Scientist: The site on this ClpS core domain-containing protein, from the Bacteroidota/Chlorobiota group, mixes greasy side chains with acidic ones and a polar loop. How can a nanobody cover the first while satisfying the rest?

The target is: MEEVKTFSGSGTGQDVERKLILFNSNHFWEEVITQLQKATGFDLVHCEQIAIIAHTKGKAVVKSGDMEDLMKIESILKEINLVTKIE

The starting nanobody, numbered sequentially, is: EVQLVESGGGLVQAGGSLRLSCAASGFTVSSSLMGWYRQAPGKQRVVVASIFISGITLYANSVKGRFTISRDNAKNTVYLQMNSLKPEDTAVYYCARARNINLDVPSSWGQGTQVTVSS

Folding the sequences together gives this model.
Amino acid sequence: MEEVKTFSGSGTGQDVERKLILFNSNHFWEEVITQLQKATGFDLVHCEQIAIIAHTKGKAVVKSGDMEDLMKIESILKEINLVTKIE
Amino acid sequence: EVQLVESGGGLVQAGGSLRLSCAASGFTVSSSLMGWYRQAPGKQRVVVASIFISGITLYANSVKGRFTISRDNAKNTVYLQMNSLKPEDTAVYYCARARNINLDVPSSWGQGTQVTVSS
């Protein structure tokens, strides 16, 4: 087997800051806030500010960071079918 | 079962004040996005004030600086303090647990409380 050229772990993933985006939805407000707290560990004010922006502007940045961390947060948000994207 | 009972309305002269109360049962006010709405004769019901779970408040431009939304979590009650009242504030006032800040109101409303501001 050839030597794996697959530390394609893309140094890019390691050095590139990604953004987790939350989009607007028709969930009840308290569902969104509870799930944001669960996923991020952010305080209540911060989570509500994210949700207000997502609702009024159509989308909000939840968090910036590396892909692994953002994917963990995204998986929790998707437990209640919130619409998200990592960019 | 969810119930909302508004009270505190009445007839008041322009420049006067009223305090509306909204007693809630069947859910927890402090865990909900709550709003005061009003409906003037022949008009759509519109939100005038909101209080978010964290305590953030938002107001319609027409009432900002004159109205204050607040809550008493121990009494499961939401309030609307209305100062410097104008004839244009005449309406039936309702409280509700809002789905979101764009007036997506839950399935039920209370009877509301009439506020009439005379000139």

Colleague: Every structure and outcome here is a prediction, untested by experiment. Each step mutates the best binder so far, the parent, and is compared with it.

Scientist: Does N100F, in CDR3, make it bind more tightly?

Colleague: Yes, it is predicted to, and it becomes the parent. The asparagine rests only against target H55, whereas phenylalanine reaches in among target L22, W29, V32, A51 and A54, suggesting a filled hydrophobic pocket. CDR3 also trades a backbone hydrogen bond to target W29 for ones to S25, H27 and H55.

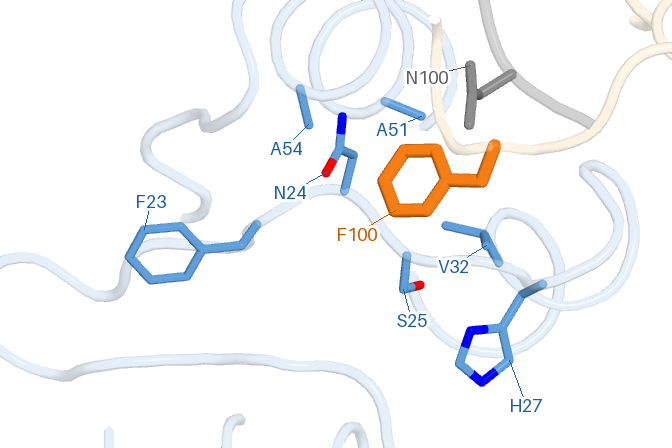
N100F, with the old binder laid onto the new pose, shows the old side chain in gray, the new in orange, and target residues including V32, A51 and A54 in blue. Each close-up shows one of several predicted models, with close polar atoms joined by dashes; the description keeps to bonds found in a majority of the models.

Scientist: Does F52Y, in CDR2, improve, impair or maintain binding?

Colleague: It likely maintains predicted binding, so the parent stays. Either ring lies against target W29, E48 and I52, and the hydroxyl finds no new partner.

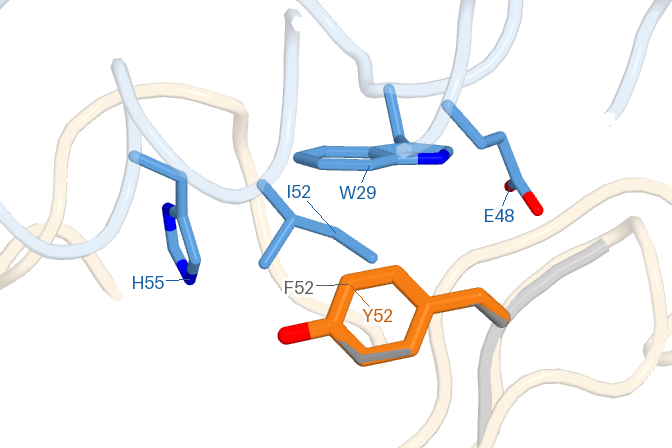
F52Y beside target W29, E48, I52 and H55.

Scientist: Would G55R/D104N make the binder better?

Colleague: Probably not; it looks worse and is dropped. Binder G55 in CDR2 grazes target E48, and binder D104 in CDR3 grazes target N26. Neither replacement holds a steady contact, and their effects cannot be separated.

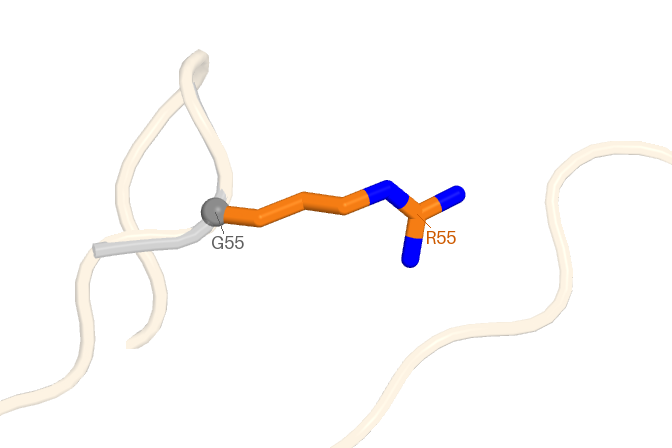
G55R, with no target residue near enough to draw.

Scientist: Does A98G, in CDR3, tighten binding?

Colleague: Yes, by a large predicted margin, and it is carried forward. Alanine only brushes target W29, and glycine brushes F28 and W29, so contacts don't explain the gain. Perhaps losing the methyl lets the loop settle more comfortably.

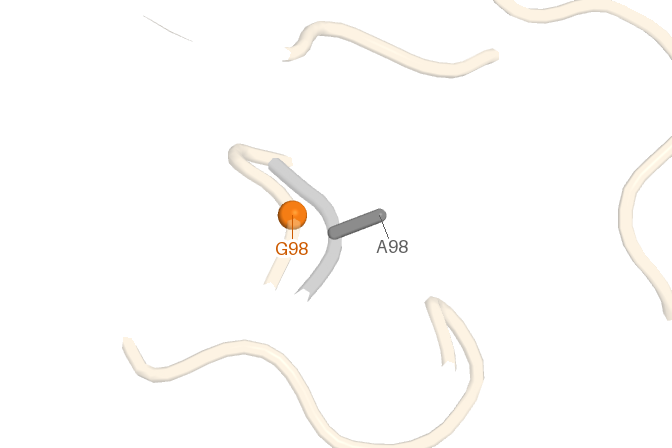
A98G, with no target residue close enough to show.

Scientist: What is your estimate for L33I, in CDR1?

Colleague: Predicted binding is badly impaired, so leucine stays. Both isomers contact target W29, though binder R99 loses touch with target H27. Branching nearer the backbone may disturb the fit, but the contacts explain little.

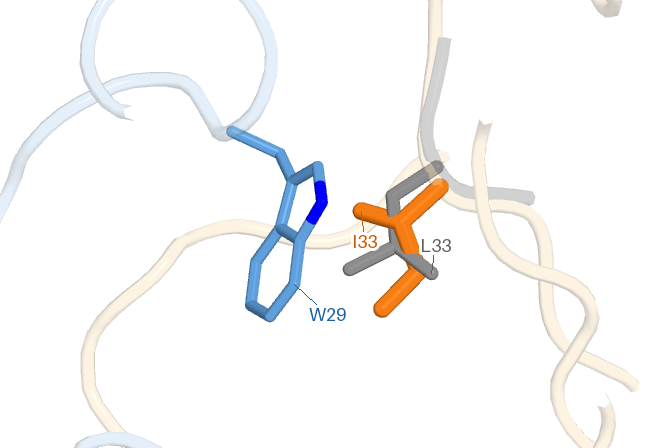
L33I beside target W29.

Scientist: Would I53N/I101E be an improvement?

Colleague: Probably not; it looks far worse. In CDR2, asparagine keeps the backbone hydrogen bond to target E48 but gives up isoleucine's packing against W29, E30 and L44. In CDR3, glutamate keeps the backbone bond to target S25 but loses N24. Lost hydrophobic contact is a plausible cause, though neither mutation is isolated.

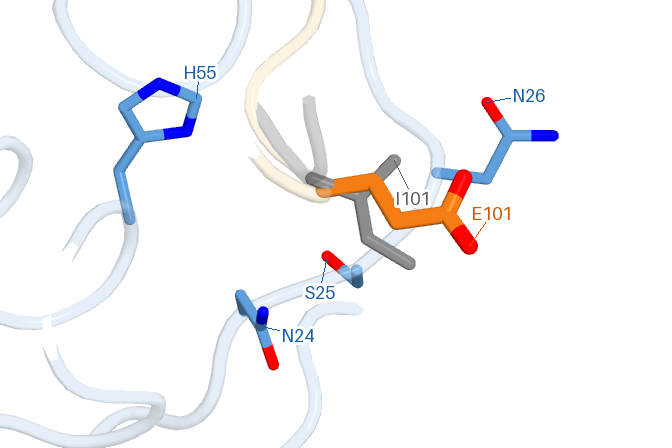
I101E beside target N24, S25, N26 and H55.

Scientist: Does L58D/F100R bind more tightly than the parent?

Colleague: No; modelled binding is far weaker. Arginine abandons the phenylalanine's pocket and lies against target F28, presumably because burying a charge is costly. Binder I101 loses its backbone bond to target S25. The CDR2 aspartate also loses leucine's faint contacts with target I52 and T56, which may contribute.

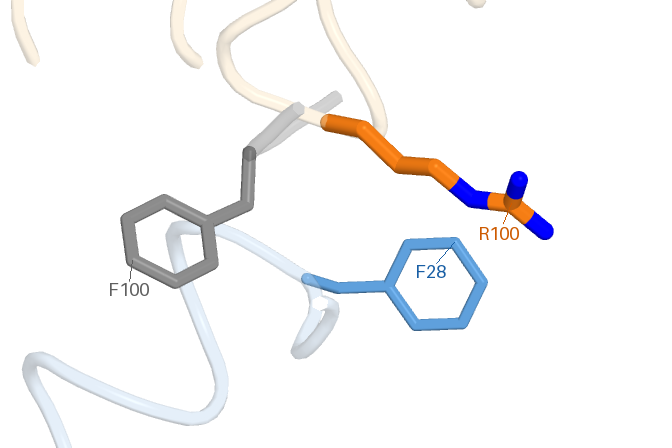
F100R near target F28, with the old binder laid onto the new pose.

Scientist: Does I101N help, hurt or maintain binding?

Colleague: It is expected to maintain it, and the parent is unchanged. Like isoleucine, asparagine contacts target N24 and S25 and makes the backbone bond to S25. That suggests the main chain matters more here than a greasy side chain.

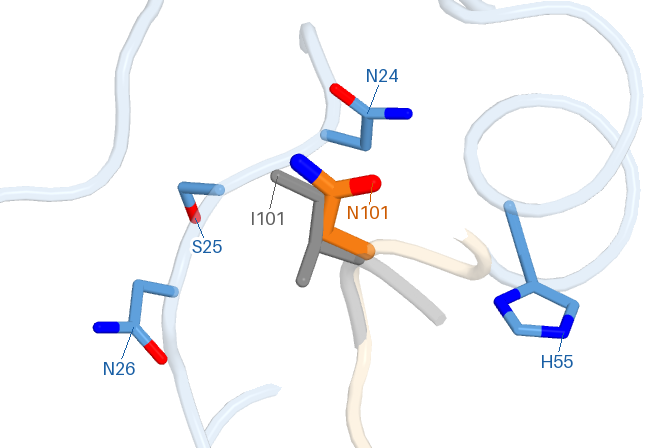
I101N beside target N24, S25, N26 and H55.

Scientist: Would L58I/G98E make a better binder?

Colleague: Probably not; it looks worse. Both positions only skim the target before and after, 58 near target I52 and 98 near F28 and W29, so contacts offer little explanation. A preference for minimal bulk at 98 would fit A98G too, but L58I may share the blame.

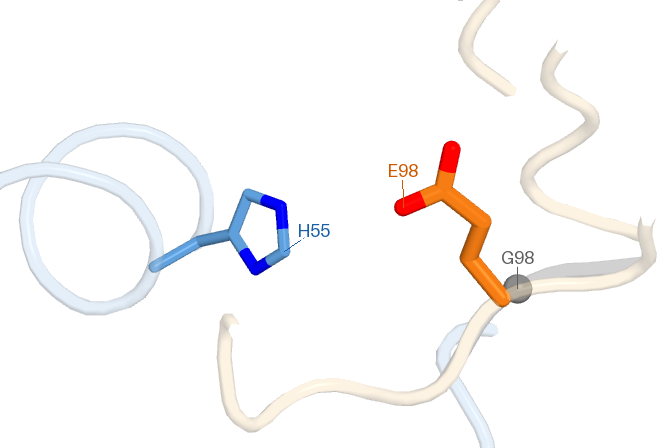
G98E with target H55.

Scientist: Does F100L/P106A bind more tightly?

Colleague: Yes, in the prediction, and both mutations join the parent. Leucine touches less of the pocket than phenylalanine but retains target L22, N24, W29, V32 and A51, plus the backbone bonds to H27 and H55. Binder N102 gains a hydrogen bond to target H55. CDR3 position 106 has no steady contact either way. Leucine may fit more easily, or removing proline may relax the loop.

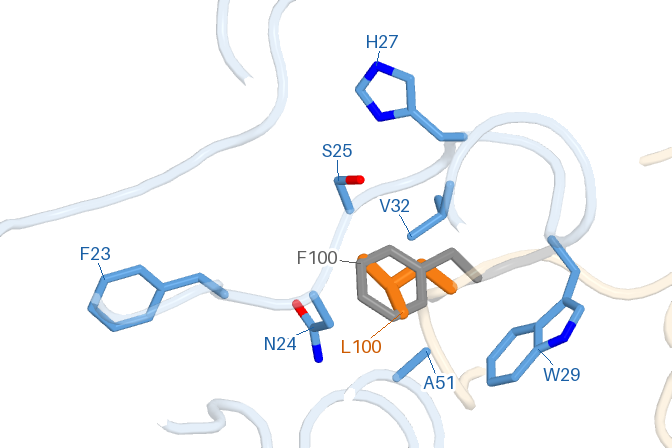
F100L among target residues including N24, W29, V32 and A51.

Scientist: How do you expect L100N to affect binding?

Colleague: It likely impairs it severely, by the prediction, so leucine stays. Asparagine hydrogen-bonds to the backbone of target S25 and keeps the H27 bond, but the pocket packing disappears. With phenylalanine and leucine both beating asparagine, this pocket appears to want a hydrophobic occupant.

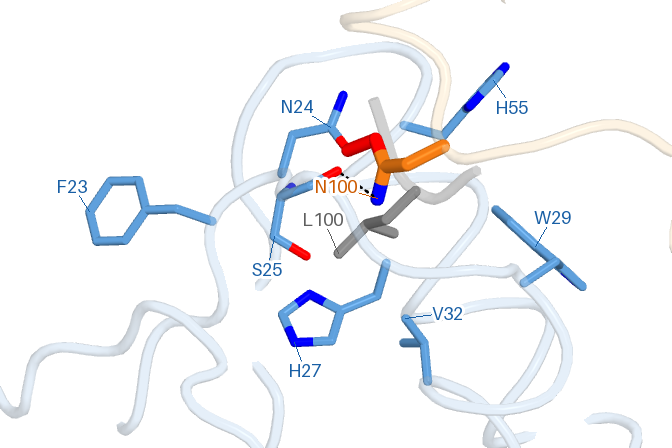
L100N among target residues including S25, H27, W29 and V32.

Scientist: Would R99Y/L100N improve on the parent?

Colleague: Probably not; it looks far worse. Binder R99 lies along target N26, H27 and F28 and hydrogen-bonds to the N26 backbone. Both replacements merely graze target H27 and W29, and the backbone bonds from binder G98 to target W29 and binder I101 to target S25 vanish. L100N is already damaging alone, so tyrosine's share is unclear.

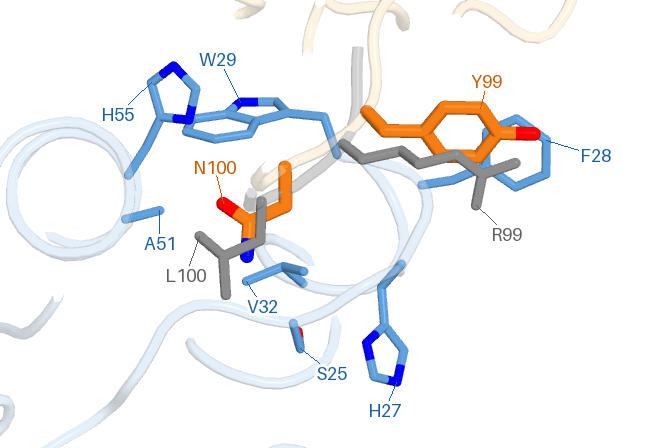
R99Y/L100N near target residues including H27, F28 and W29.

Scientist: And does R99E/L100N bind more tightly than the parent?

Colleague: No; computed binding is far weaker. Both residues again only skim the target around H27 and W29, and the same backbone bonds go. Binder I101 and L103 pick up contacts with target H55, apparently too little to compensate. The glutamate's own effect isn't isolated.

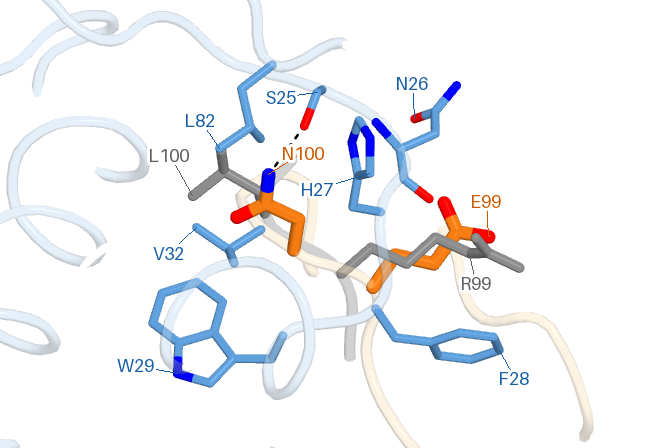
R99E/L100N near target residues including N26, H27, F28 and W29.

Scientist: Does R97F/N102R, in CDR3, improve, impair or maintain binding?

Colleague: It is predicted to impair it greatly. Phenylalanine keeps the contact with target F28 but cannot replace arginine's salt bridge to target E30. At 102, arginine loses asparagine's hydrogen bond and packing with target H55. Either loss could matter.

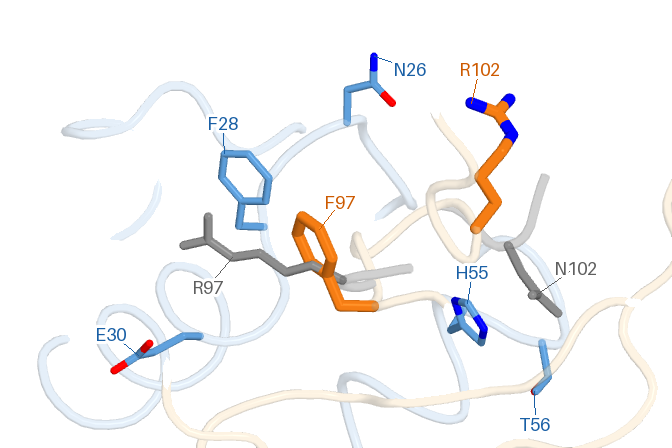
R97F/N102R with target residues including F28, E30 and H55.

Scientist: Would R99T make the binder better?

Colleague: Probably not; it looks much worse. Threonine still contacts target N26, H27 and F28, but the hydrogen bonds to the N26 backbone and to H55 are gone. Packing alone seems insufficient, and arginine's long reach as a donor may be what suits this loop.

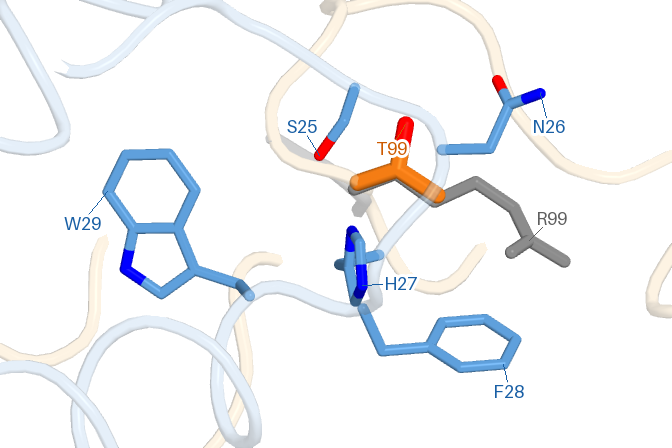
R99T beside target S25, N26, H27, F28 and W29.

Scientist: Does R97M tighten binding?

Colleague: No; predicted binding is weaker, so arginine stays. Methionine preserves the contact with target F28 but loses the E30 salt bridge, while binder I53 and L100 lose touch with target E30 and W29, respectively. This single mutation suggests that the positive charge is useful.

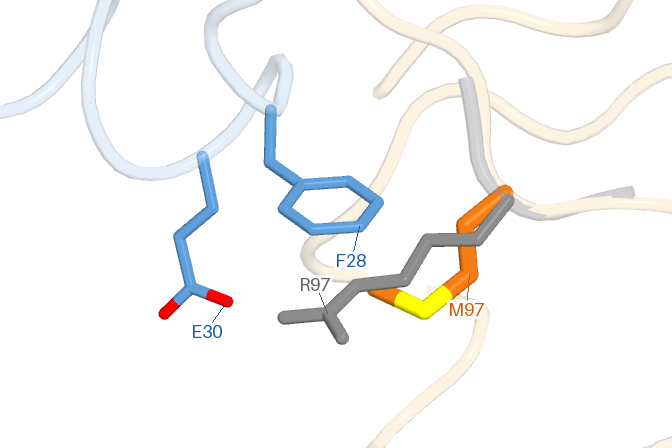
R97M beside target F28 and E30.

Scientist: Which design comes out best overall?

Colleague: The one carrying A98G/N100L/P106A. It is predicted to bind far better than the start, with a confidently modelled interface.

Its sequence is: EVQLVESGGGLVQAGGSLRLSCAASGFTVSSSLMGWYRQAPGKQRVVVASIFISGITLYANSVKGRFTISRDNAKNTVYLQMNSLKPEDTAVYYCARGRLINLDVASSWGQGTQVTVSS

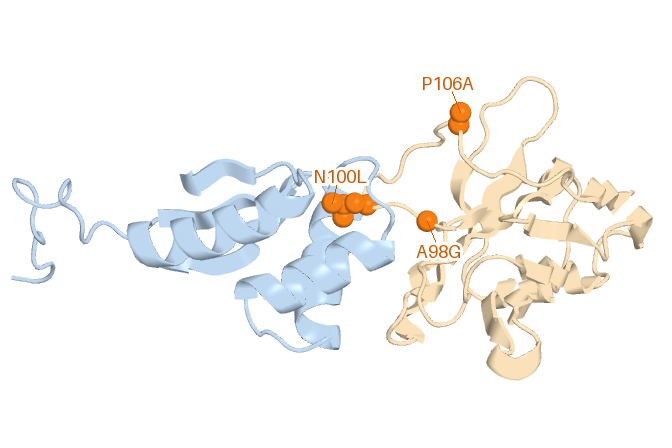
The final complex, with the target pale blue, the binder pale orange, and side chains that differ from the start as orange spheres.

Scientist: So what does this target want from a binder?

Colleague: The predictions favor a hydrophobic side chain at binder position 100, leucine or phenylalanine, seated among target L22, W29, V32 and A51. Around it they favor glycine at 98, arginine at 99 to bond with the target's N26 backbone, and arginine at 97 to pair with target E30. Binder 101 supplies a backbone bond as either isoleucine or asparagine, and binder N102 meets target H55.

Outside CDR3, binder L33, F52 and I53 cover target W29, with tyrosine tolerated at 52, while binder I53 and S54 hydrogen-bond to target E48. The predictions argue against polar or charged residues at 100, threonine at 99, isoleucine at 33 and losing the charge at 97. More tentatively, since the evidence comes from paired mutations, they discourage a polar residue at 53 and a long, acidic one at 98.